Minibinder design review: a Parcubacteria GatB/YqeY domain-containing protein

The target is a GatB/YqeY domain-containing protein from the unclassified Parcubacteria group.

Target sequence: MSLKQKIQEDLNSALKARENLKRVVLSSLLSAIHNKEIEKRTIQKLQEAAELTDEEIIKVIQTEIKKRKQAIELYEKGNRPELAKKEKEEMDILLKYILI

Starting binder sequence: DEDEDDLKLLRRLGQLERDLQELGDDFSAELEDRGIEVEFFIRVDLDNGDQPVIDVIVSFGGKVWVYDVTSPEEAVAILEENYPRLLALAAQ

This is the structural model for those sequences.
């Protein structure tokens, strides 16, 4: 089972379990993956859909994590700990796909 | 299905975030040419009620300001308002 398929199955499970934050995070991740697939098709001039490899998906996840790390630092400095907490919860969801 | 509607919304929000971030980066680069170190960081997300929230985050002088808005027009206005203020402060 590919990493993309696992993310999709986890999104389906989050929908059934009414896990709203997980649903939003995983939907956003699949959207970022889709944007990268479109970019890959265009750059490589492919006639067909250019699915990302698991390694390429990990790089997308790492980019999404980096964005949230930056937001956490800024929200803490801006005295918005409630927003930093939300970003950390989102980051923790993403970390599960790249940790052992 | 419902999952496809979610993905379309999140793609549009992702593009909005990238567009606003690019504008912020343009302002930051212009200020940097004048010796002013400022960072604009844009975060677009959904709240608990699935409504878009846009945070414009300004980092300058070891301080951070966070502006919560709900429209792209408001976000652009904050960026445009902060640019001349920071430029004027640097001229002192």
């Amino acid at each position: 089972m590919s990493l993309k398929q696992k993310i999709q199955e986890d999104l389906n499970s989050a929908l059934k379990a009414r896990e709203n934050l997980k649903r939003v995070v995983l939907s956003s991740l699949l959207s970022a993956i889709h944007n990268k697939e479109i970019e890959k098709r265009t750059i490589q001039k492919l006639q067909e859909a250019a699915e990302l490899t698991d390694e390429e998906i990990i790089k997308v996840i790492q980019t999404e994590i980096k964005k949230r790390k930056q937001a956490i630092e800024l929200y803490e400095k801006g005295n918005r700990p409630e927003l930093a907490k939300k970003e950390k919860e989102e980051m923790d969801i993403l970390l599960k796909y790249i940790l052992i | 299905d419902e999952d496809e509607d979610d993905l379309k919304l999140l793609r549009r929000l992702g593009q909005l975030e990238r567009d606003l971030q690019e504008l912020g980066d343009d302002f930051s680069a212009e200020l940097e040419d004048r010796g002013i170190e400022v960072e604009f960081f844009i975060r677009v997300d959904l709240d608990n009620g699935d409504q878009p929230v846009i945070d414009v985050i300004v980092s300058f002088g070891g301080k951070v300001w966070v502006y919560d808005v709900t429209s792209p027009e408001e976000a652009v206005a904050i960026l445009e308002e902060n640019y001349p203020r920071l430029l004027a402060l640097a001229a002192q």

Every structure and binding outcome here comes from computation rather than experiment.

Trial 1 introduces R12E/F41I/D68E into the starting design, and predicted binding weakens. On the binder's first strand, F41 lies against target K67, Q70, A71 and L74, whereas the shorter, branched isoleucine reaches only Q70 and L74. Binder E68 preserves the salt bridge to target R80, and position 12 has no steady contact either way, so reduced coverage at 41 is the likeliest cause.

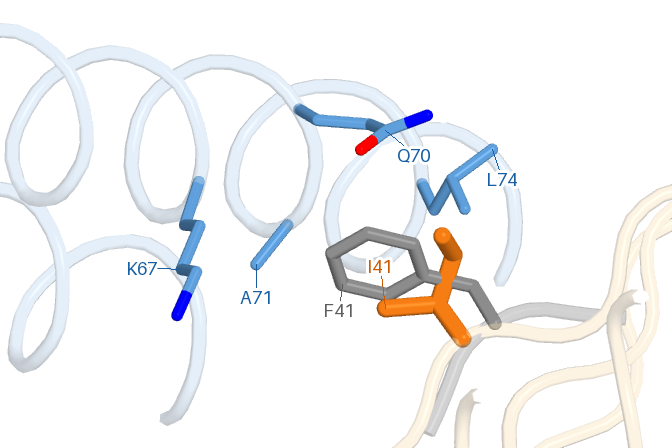
F41I beside target K67, Q70, A71 and L74, with the old side chain gray, the new one orange and target residues blue. These views use one predicted model apiece and draw its polar contacts as dashes; the text follows the consensus of the predictions, so the two can differ.

Trial 2 makes the E17D/R18N/S59V variant, whose predicted affinity declines sharply. On the binder's first helix, E17 forms a salt bridge with target K67 that aspartate, one carbon shorter, does not. Binder position 18 loses a faint contact with target N35, while 59 only grazes target L74 before and after. The missing bridge may account for much of the decline.

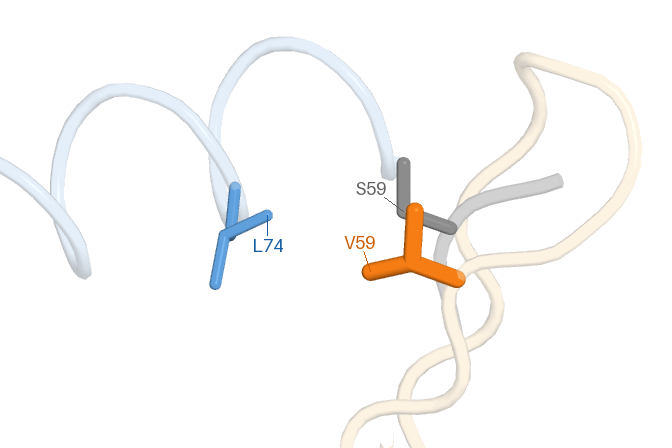
S59V beside target L74.

In trial 3, predicted binding for D3M/D55Y/I57L seems stronger than for the starting design. Binder D3 hardly reaches target L15, but methionine settles against both L11 and L15, a natural match for these hydrophobic side chains. On the second strand, Y55 gives up aspartate's hydrogen bond to target Y75 but rests against Y75 and L83, while L57 keeps isoleucine's partners, target L74 and Y75. Replacing charges with nonpolar surface probably helps, though no edit is isolated. This design becomes the current lead.

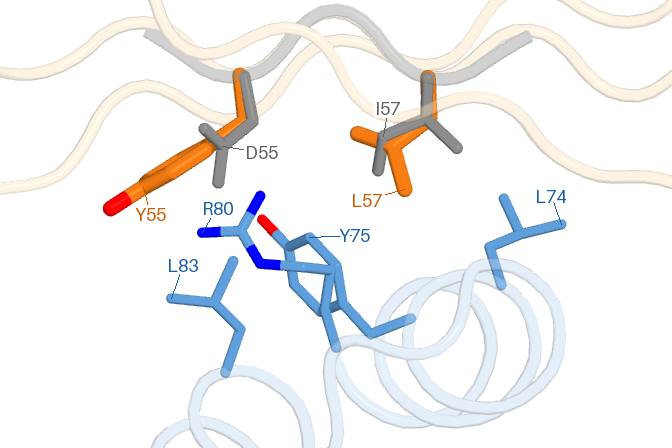
D55Y and I57L beside target L74, Y75, R80 and L83.

Carrying L7V/R18A/V66H in trial 4, the binder is expected to attach less firmly than the current lead. On its third strand, H66 gains a hydrogen bond to the backbone of target G78 but loses valine's contact with Y75, and binder Y55 also leaves that ring. Binder A18 cannot reach target N35, while V7 keeps its partners and adds target S31. The new hydrogen bond may be poor compensation for uncovering Y75.

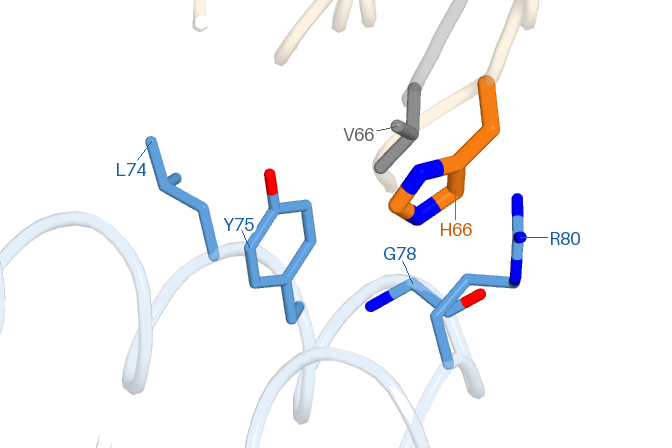
V66H beside target L74, Y75, G78 and R80.

In trial 5, E39R/F41L/D45S leaves predicted affinity essentially unaltered. Binder L41 loses target K67 but keeps Q70, A71 and L74, and R39 gives up a hydrogen bond to target Q70. Binder S45 turns a salt bridge with target K86 into a hydrogen bond, while removing a negative charge near target E87 and E90. Losses and relief from repulsion may cancel, and the current lead stays.

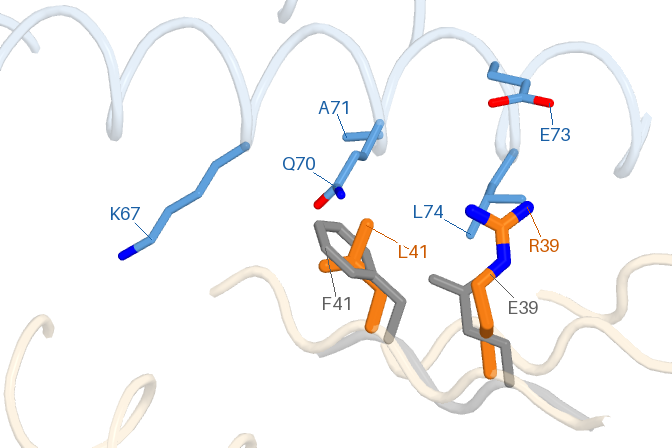
F41L and E39R beside target K67, Q70, A71, E73 and L74.

Trial 6 introduces Q15R/F41I/D45S, and modelled binding weakens. Binder R15 only brushes target N35, and S45 again hydrogen bonds to target K86. Since D45S was tolerated in trial 5, suspicion falls on I41, which, unlike leucine, misses target A71.

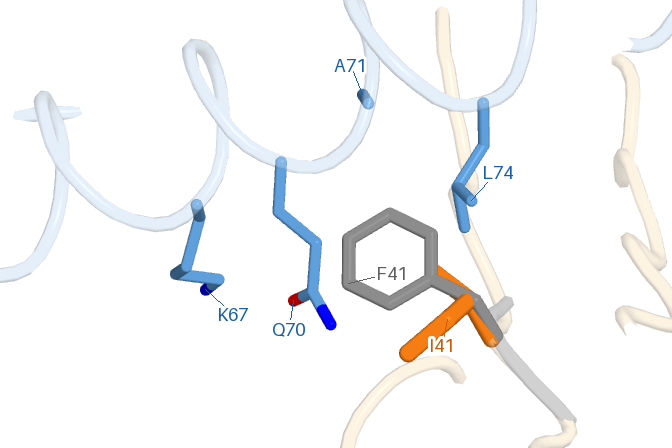
F41I beside target K67, Q70, A71 and L74.

For L7V/E39L/L57I in trial 7, computed affinity declines. This time binder V7 loses leucine's contacts with target S27 and L30, and L39 cannot hydrogen bond to target Q70. Binder I57 still meets target L74 and Y75. Some contacts appear elsewhere, but binder M3 leaves target L11 and binder R11 leaves target S31 and H34, suggesting that the first helix sits less well.

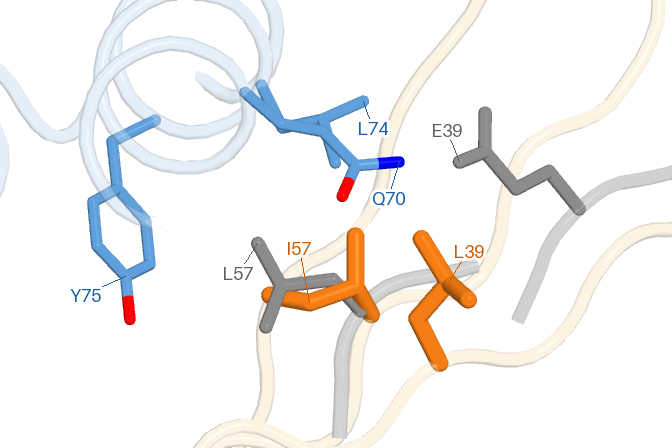
L57I and E39L beside target Q70, L74 and Y75.

In trial 8, predicted binding for M3V/Y55F/V66L seems far weaker than for the current lead. The edits shorten the binder's contact with target L11 and L15, remove a hydroxyl near target Y75 and L83, and add bulk beside target Y75 and R80. The variant cannot be placed reliably on the target, so contacts cannot explain the loss.

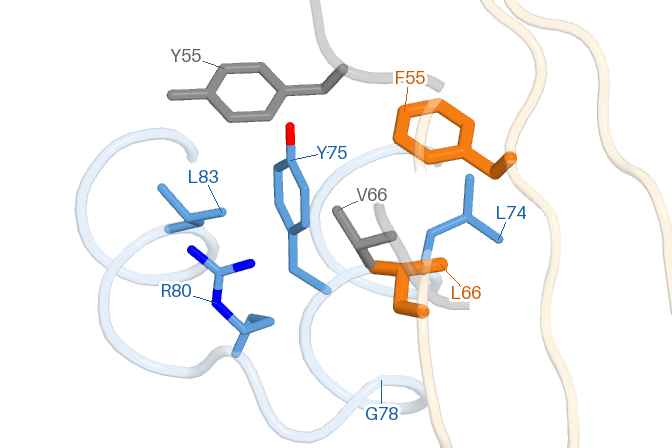
V66L and Y55F beside target L74, Y75, G78, R80 and L83.

Carrying D6T/L10Y/L57M in trial 9, the binder is expected to attach more firmly. Binder L10 meets only target S27, whereas tyrosine spreads across V24, S27 and S28 and makes a backbone hydrogen bond with S31. These small target side chains plausibly leave room for a broad ring. Binder T6 gives up the salt bridge to target R23, M57 retains target L74 and Y75, and M3 now also reaches target Q8. Tyrosine is the most visible gain, although credit belongs to the set, which becomes the current lead.

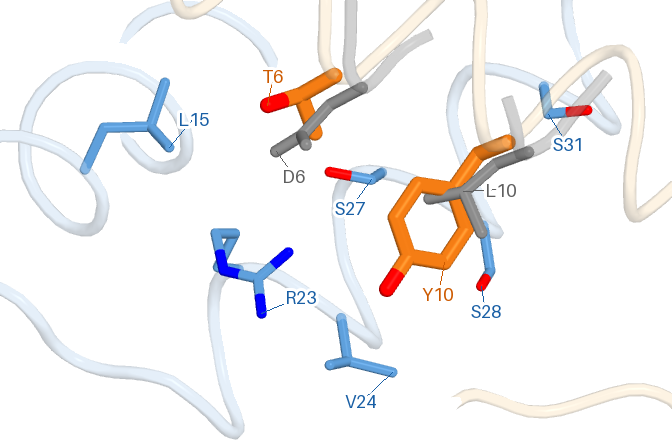
L10Y and D6T beside target L15, R23, V24, S27, S28 and S31.

In trial 10, M3E/F41L/M57L lowers predicted affinity. Binder E3 only skims target L11, N12 and L15, and other contacts along the first helix fall away. Binder L41 again loses target K67, and L57 keeps methionine's partners. Both leucines have been tolerated before, which points to the charge beside the target's hydrophobic patch. A new salt bridge from binder D47 to target K86 does not rescue the variant.

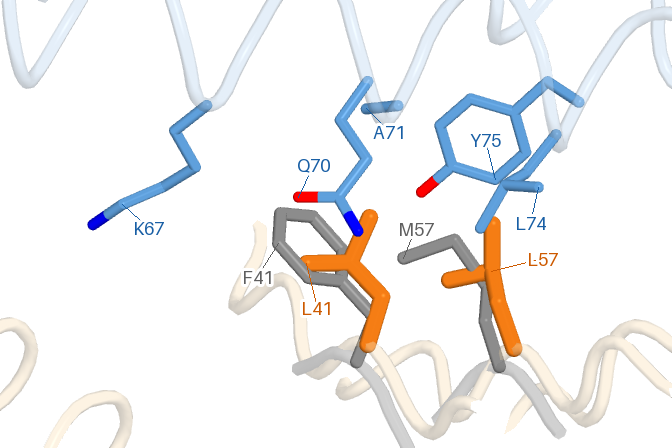
F41L and M57L beside target K67, Q70, A71, L74 and Y75.

Trial 11 introduces E39R/F41L/D45S again, now into the updated design, and predicted binding is essentially unchanged. Binder R39 leans on target Q70 instead of hydrogen bonding to it, L41 retains target A71, and S45 and D47 share target K86. The combination seems tolerated in both backgrounds, but is not carried forward.

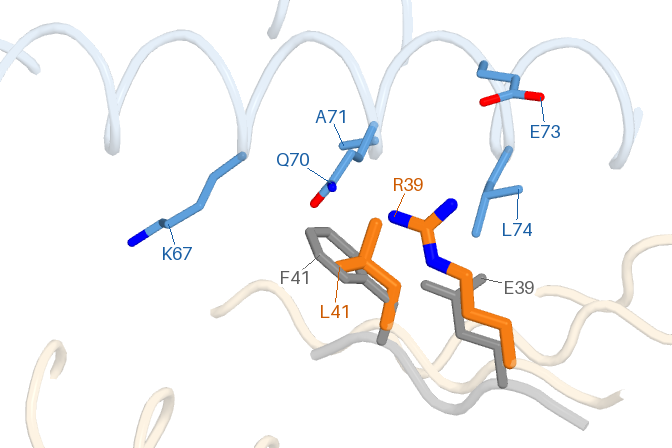
F41L and E39R beside target K67, Q70, A71, E73 and L74.

For M3E/K8R/M57L in trial 12, modelled affinity declines steeply. Binder E3 keeps only a trace of contact with target L15, and as in trial 10, binder E2, L7 and Y10 lose target L15, L30 and S28, respectively. Binder L57 keeps its partners, and position 8 makes no steady contact. This strengthens the case against glutamate at 3, though the contacts do not clearly explain the larger drop.

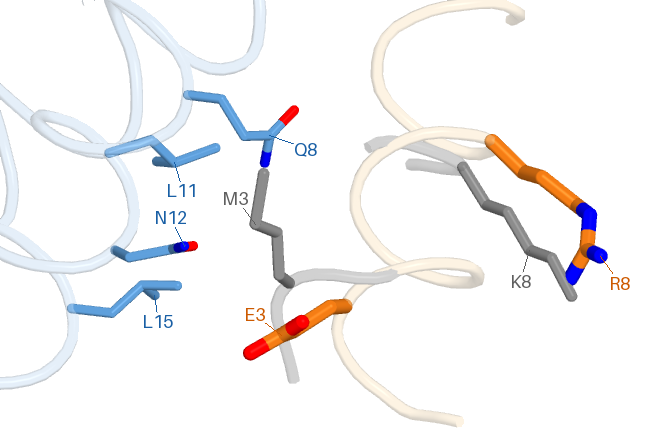
M3E and K8R beside target Q8, L11, N12 and L15.

In trial 13, predicted binding for E2I/R11E/Y55E seems much weaker than for the current lead. The edits replace the binder glutamate beside target L15, reverse the charge facing target S31 and H34, and put an acid where tyrosine covers target Y75 and L83. Losing that ring could be costly, but no dependable bound structure emerges to show it.

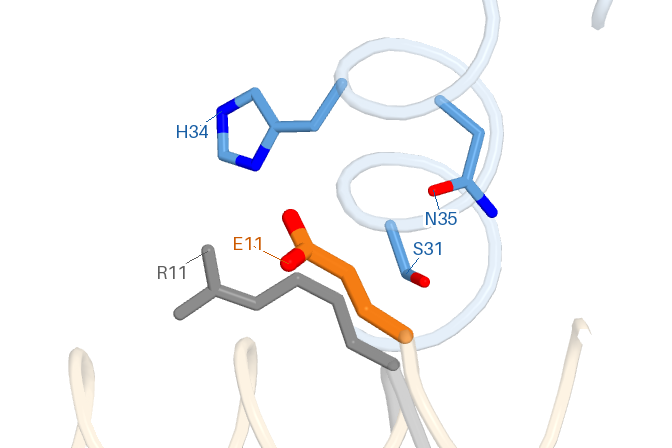
R11E beside target S31, H34 and N35.

Carrying Y10N/G49D/D68A in trial 14, the binder is expected to attach far less firmly. Binder N10 hydrogen bonds to target S27 and still meets S28, but loses V24 and the bond with S31. Binder A68 cannot form the salt bridge to target R80, and D49, in a loop, has no steady partner. Either loss could matter, and a bridge from binder D50 to target R23 does not compensate.

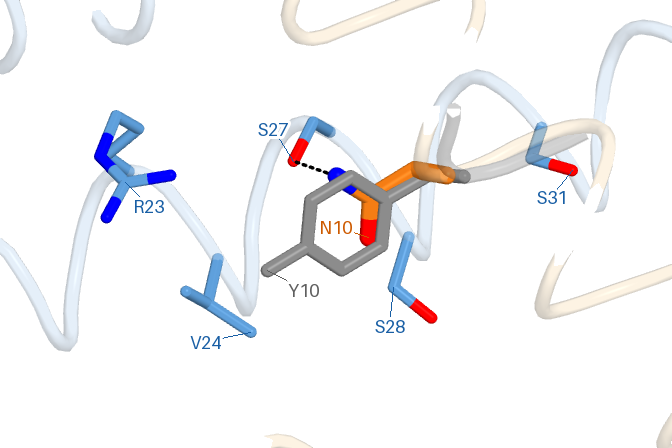
Y10N beside target R23, V24, S27, S28 and S31.

In trial 15, E2V/R11L/Q15E reduces predicted affinity. Binder L11 retains arginine's contacts with target S31 and H34, but V2 loses target L15 and binder E15 no longer brushes target N35. Binder M3 also leaves target Q8 and L15, and Y10 loses its backbone hydrogen bond, so the cost may lie in a shift of the helix.

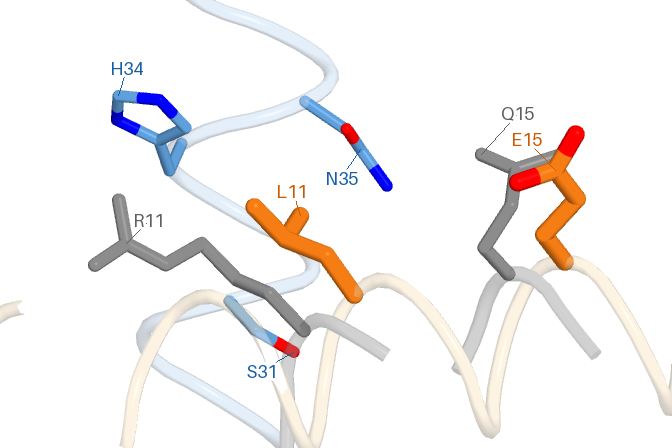
R11L and Q15E beside target S31, H34 and N35.

Trial 16 introduces R11K/R18K/F41I, and computed binding weakens greatly. The lysines preserve charge, yet binder K11 loses target S31 and K18 loses target N35, perhaps for lack of arginine's long reach and flat tip. Binder I41 again misses target K67 and A71, and Y10's backbone hydrogen bond disappears, so both the helix and the sheet give up contact.

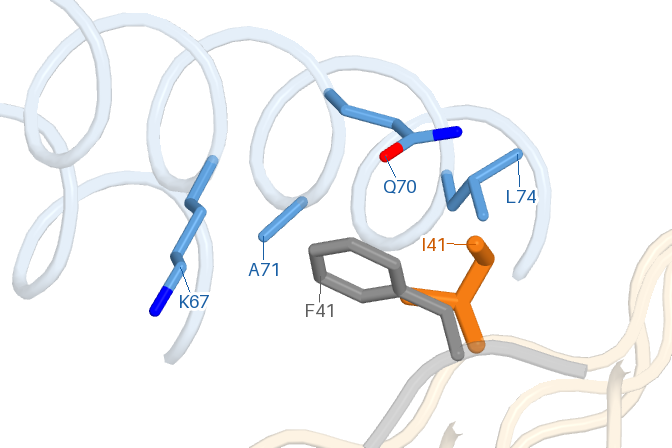
F41I beside target K67, Q70, A71 and L74.

For E2D/R11M/G14F in trial 17, predicted affinity declines sharply. Binder M11 keeps target S31 and H34 and adds N35, and F14 reaches target A32. However, binder D2 loses target L15, M3 loses target Q8, R18 loses target N35, and Y10's backbone hydrogen bond goes. Bulk in place of glycine may push the helix out of position, though the other edits could contribute.

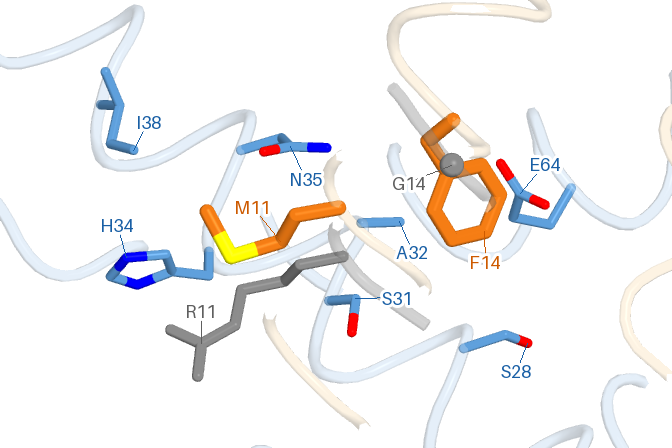
R11M and G14F beside target S28, S31, A32, H34, N35, I38 and E64.

The best design overall comes from trial 9 and differs from the start by D3M/D6T/L10Y/D55Y/I57M. Its interface is confidently modelled, and its predicted binding is far stronger than the starting design's.

Final binder sequence: DEMEDTLKLYRRLGQLERDLQELGDDFSAELEDRGIEVEFFIRVDLDNGDQPVIYVMVSFGGKVWVYDVTSPEEAVAILEENYPRLLALAAQ

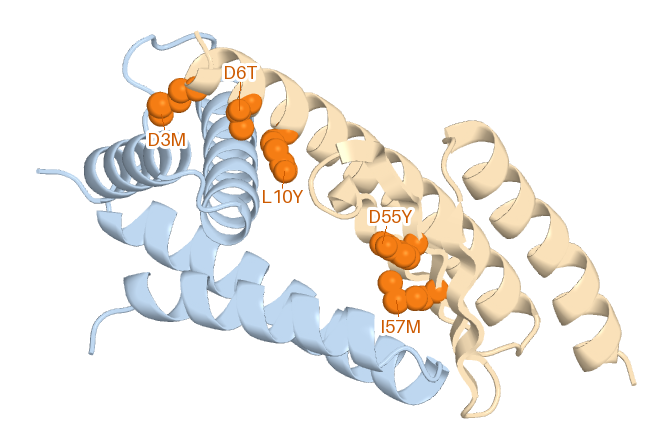
The whole final complex, with the target pale blue, the binder pale orange and side chains that differ from the start as orange spheres.

Because edits always came in groups, preferences at single positions remain inferences. Along the binder's first helix, the predictions favor a long hydrophobic side chain at 3 for target L11 and L15, leucine at 7 for target L30, and tyrosine at 10 across target V24, S27 and S28. They also support keeping binder E2 by target L15, R11 by target S31 and H34, R18 by target N35, and E17 within reach of target K67.

On the binder's sheet, they favor nonpolar cover for target A71, L74, Y75 and L83, supplied by phenylalanine or possibly leucine at 41, tyrosine at 55, methionine or leucine at 57, and valine at 66, with an acid at 68 for target R80. Binder R43, which pairs with target E87 and E90, and V64, which lies against target L74, are never varied. Binder positions 39 and 45 appear more forgiving. The predictions argue against acids at 3 or 55, isoleucine at 41, shorter side chains at 7, 10 or 17, and any replacement that gains a local contact while unsettling the rest of the first helix.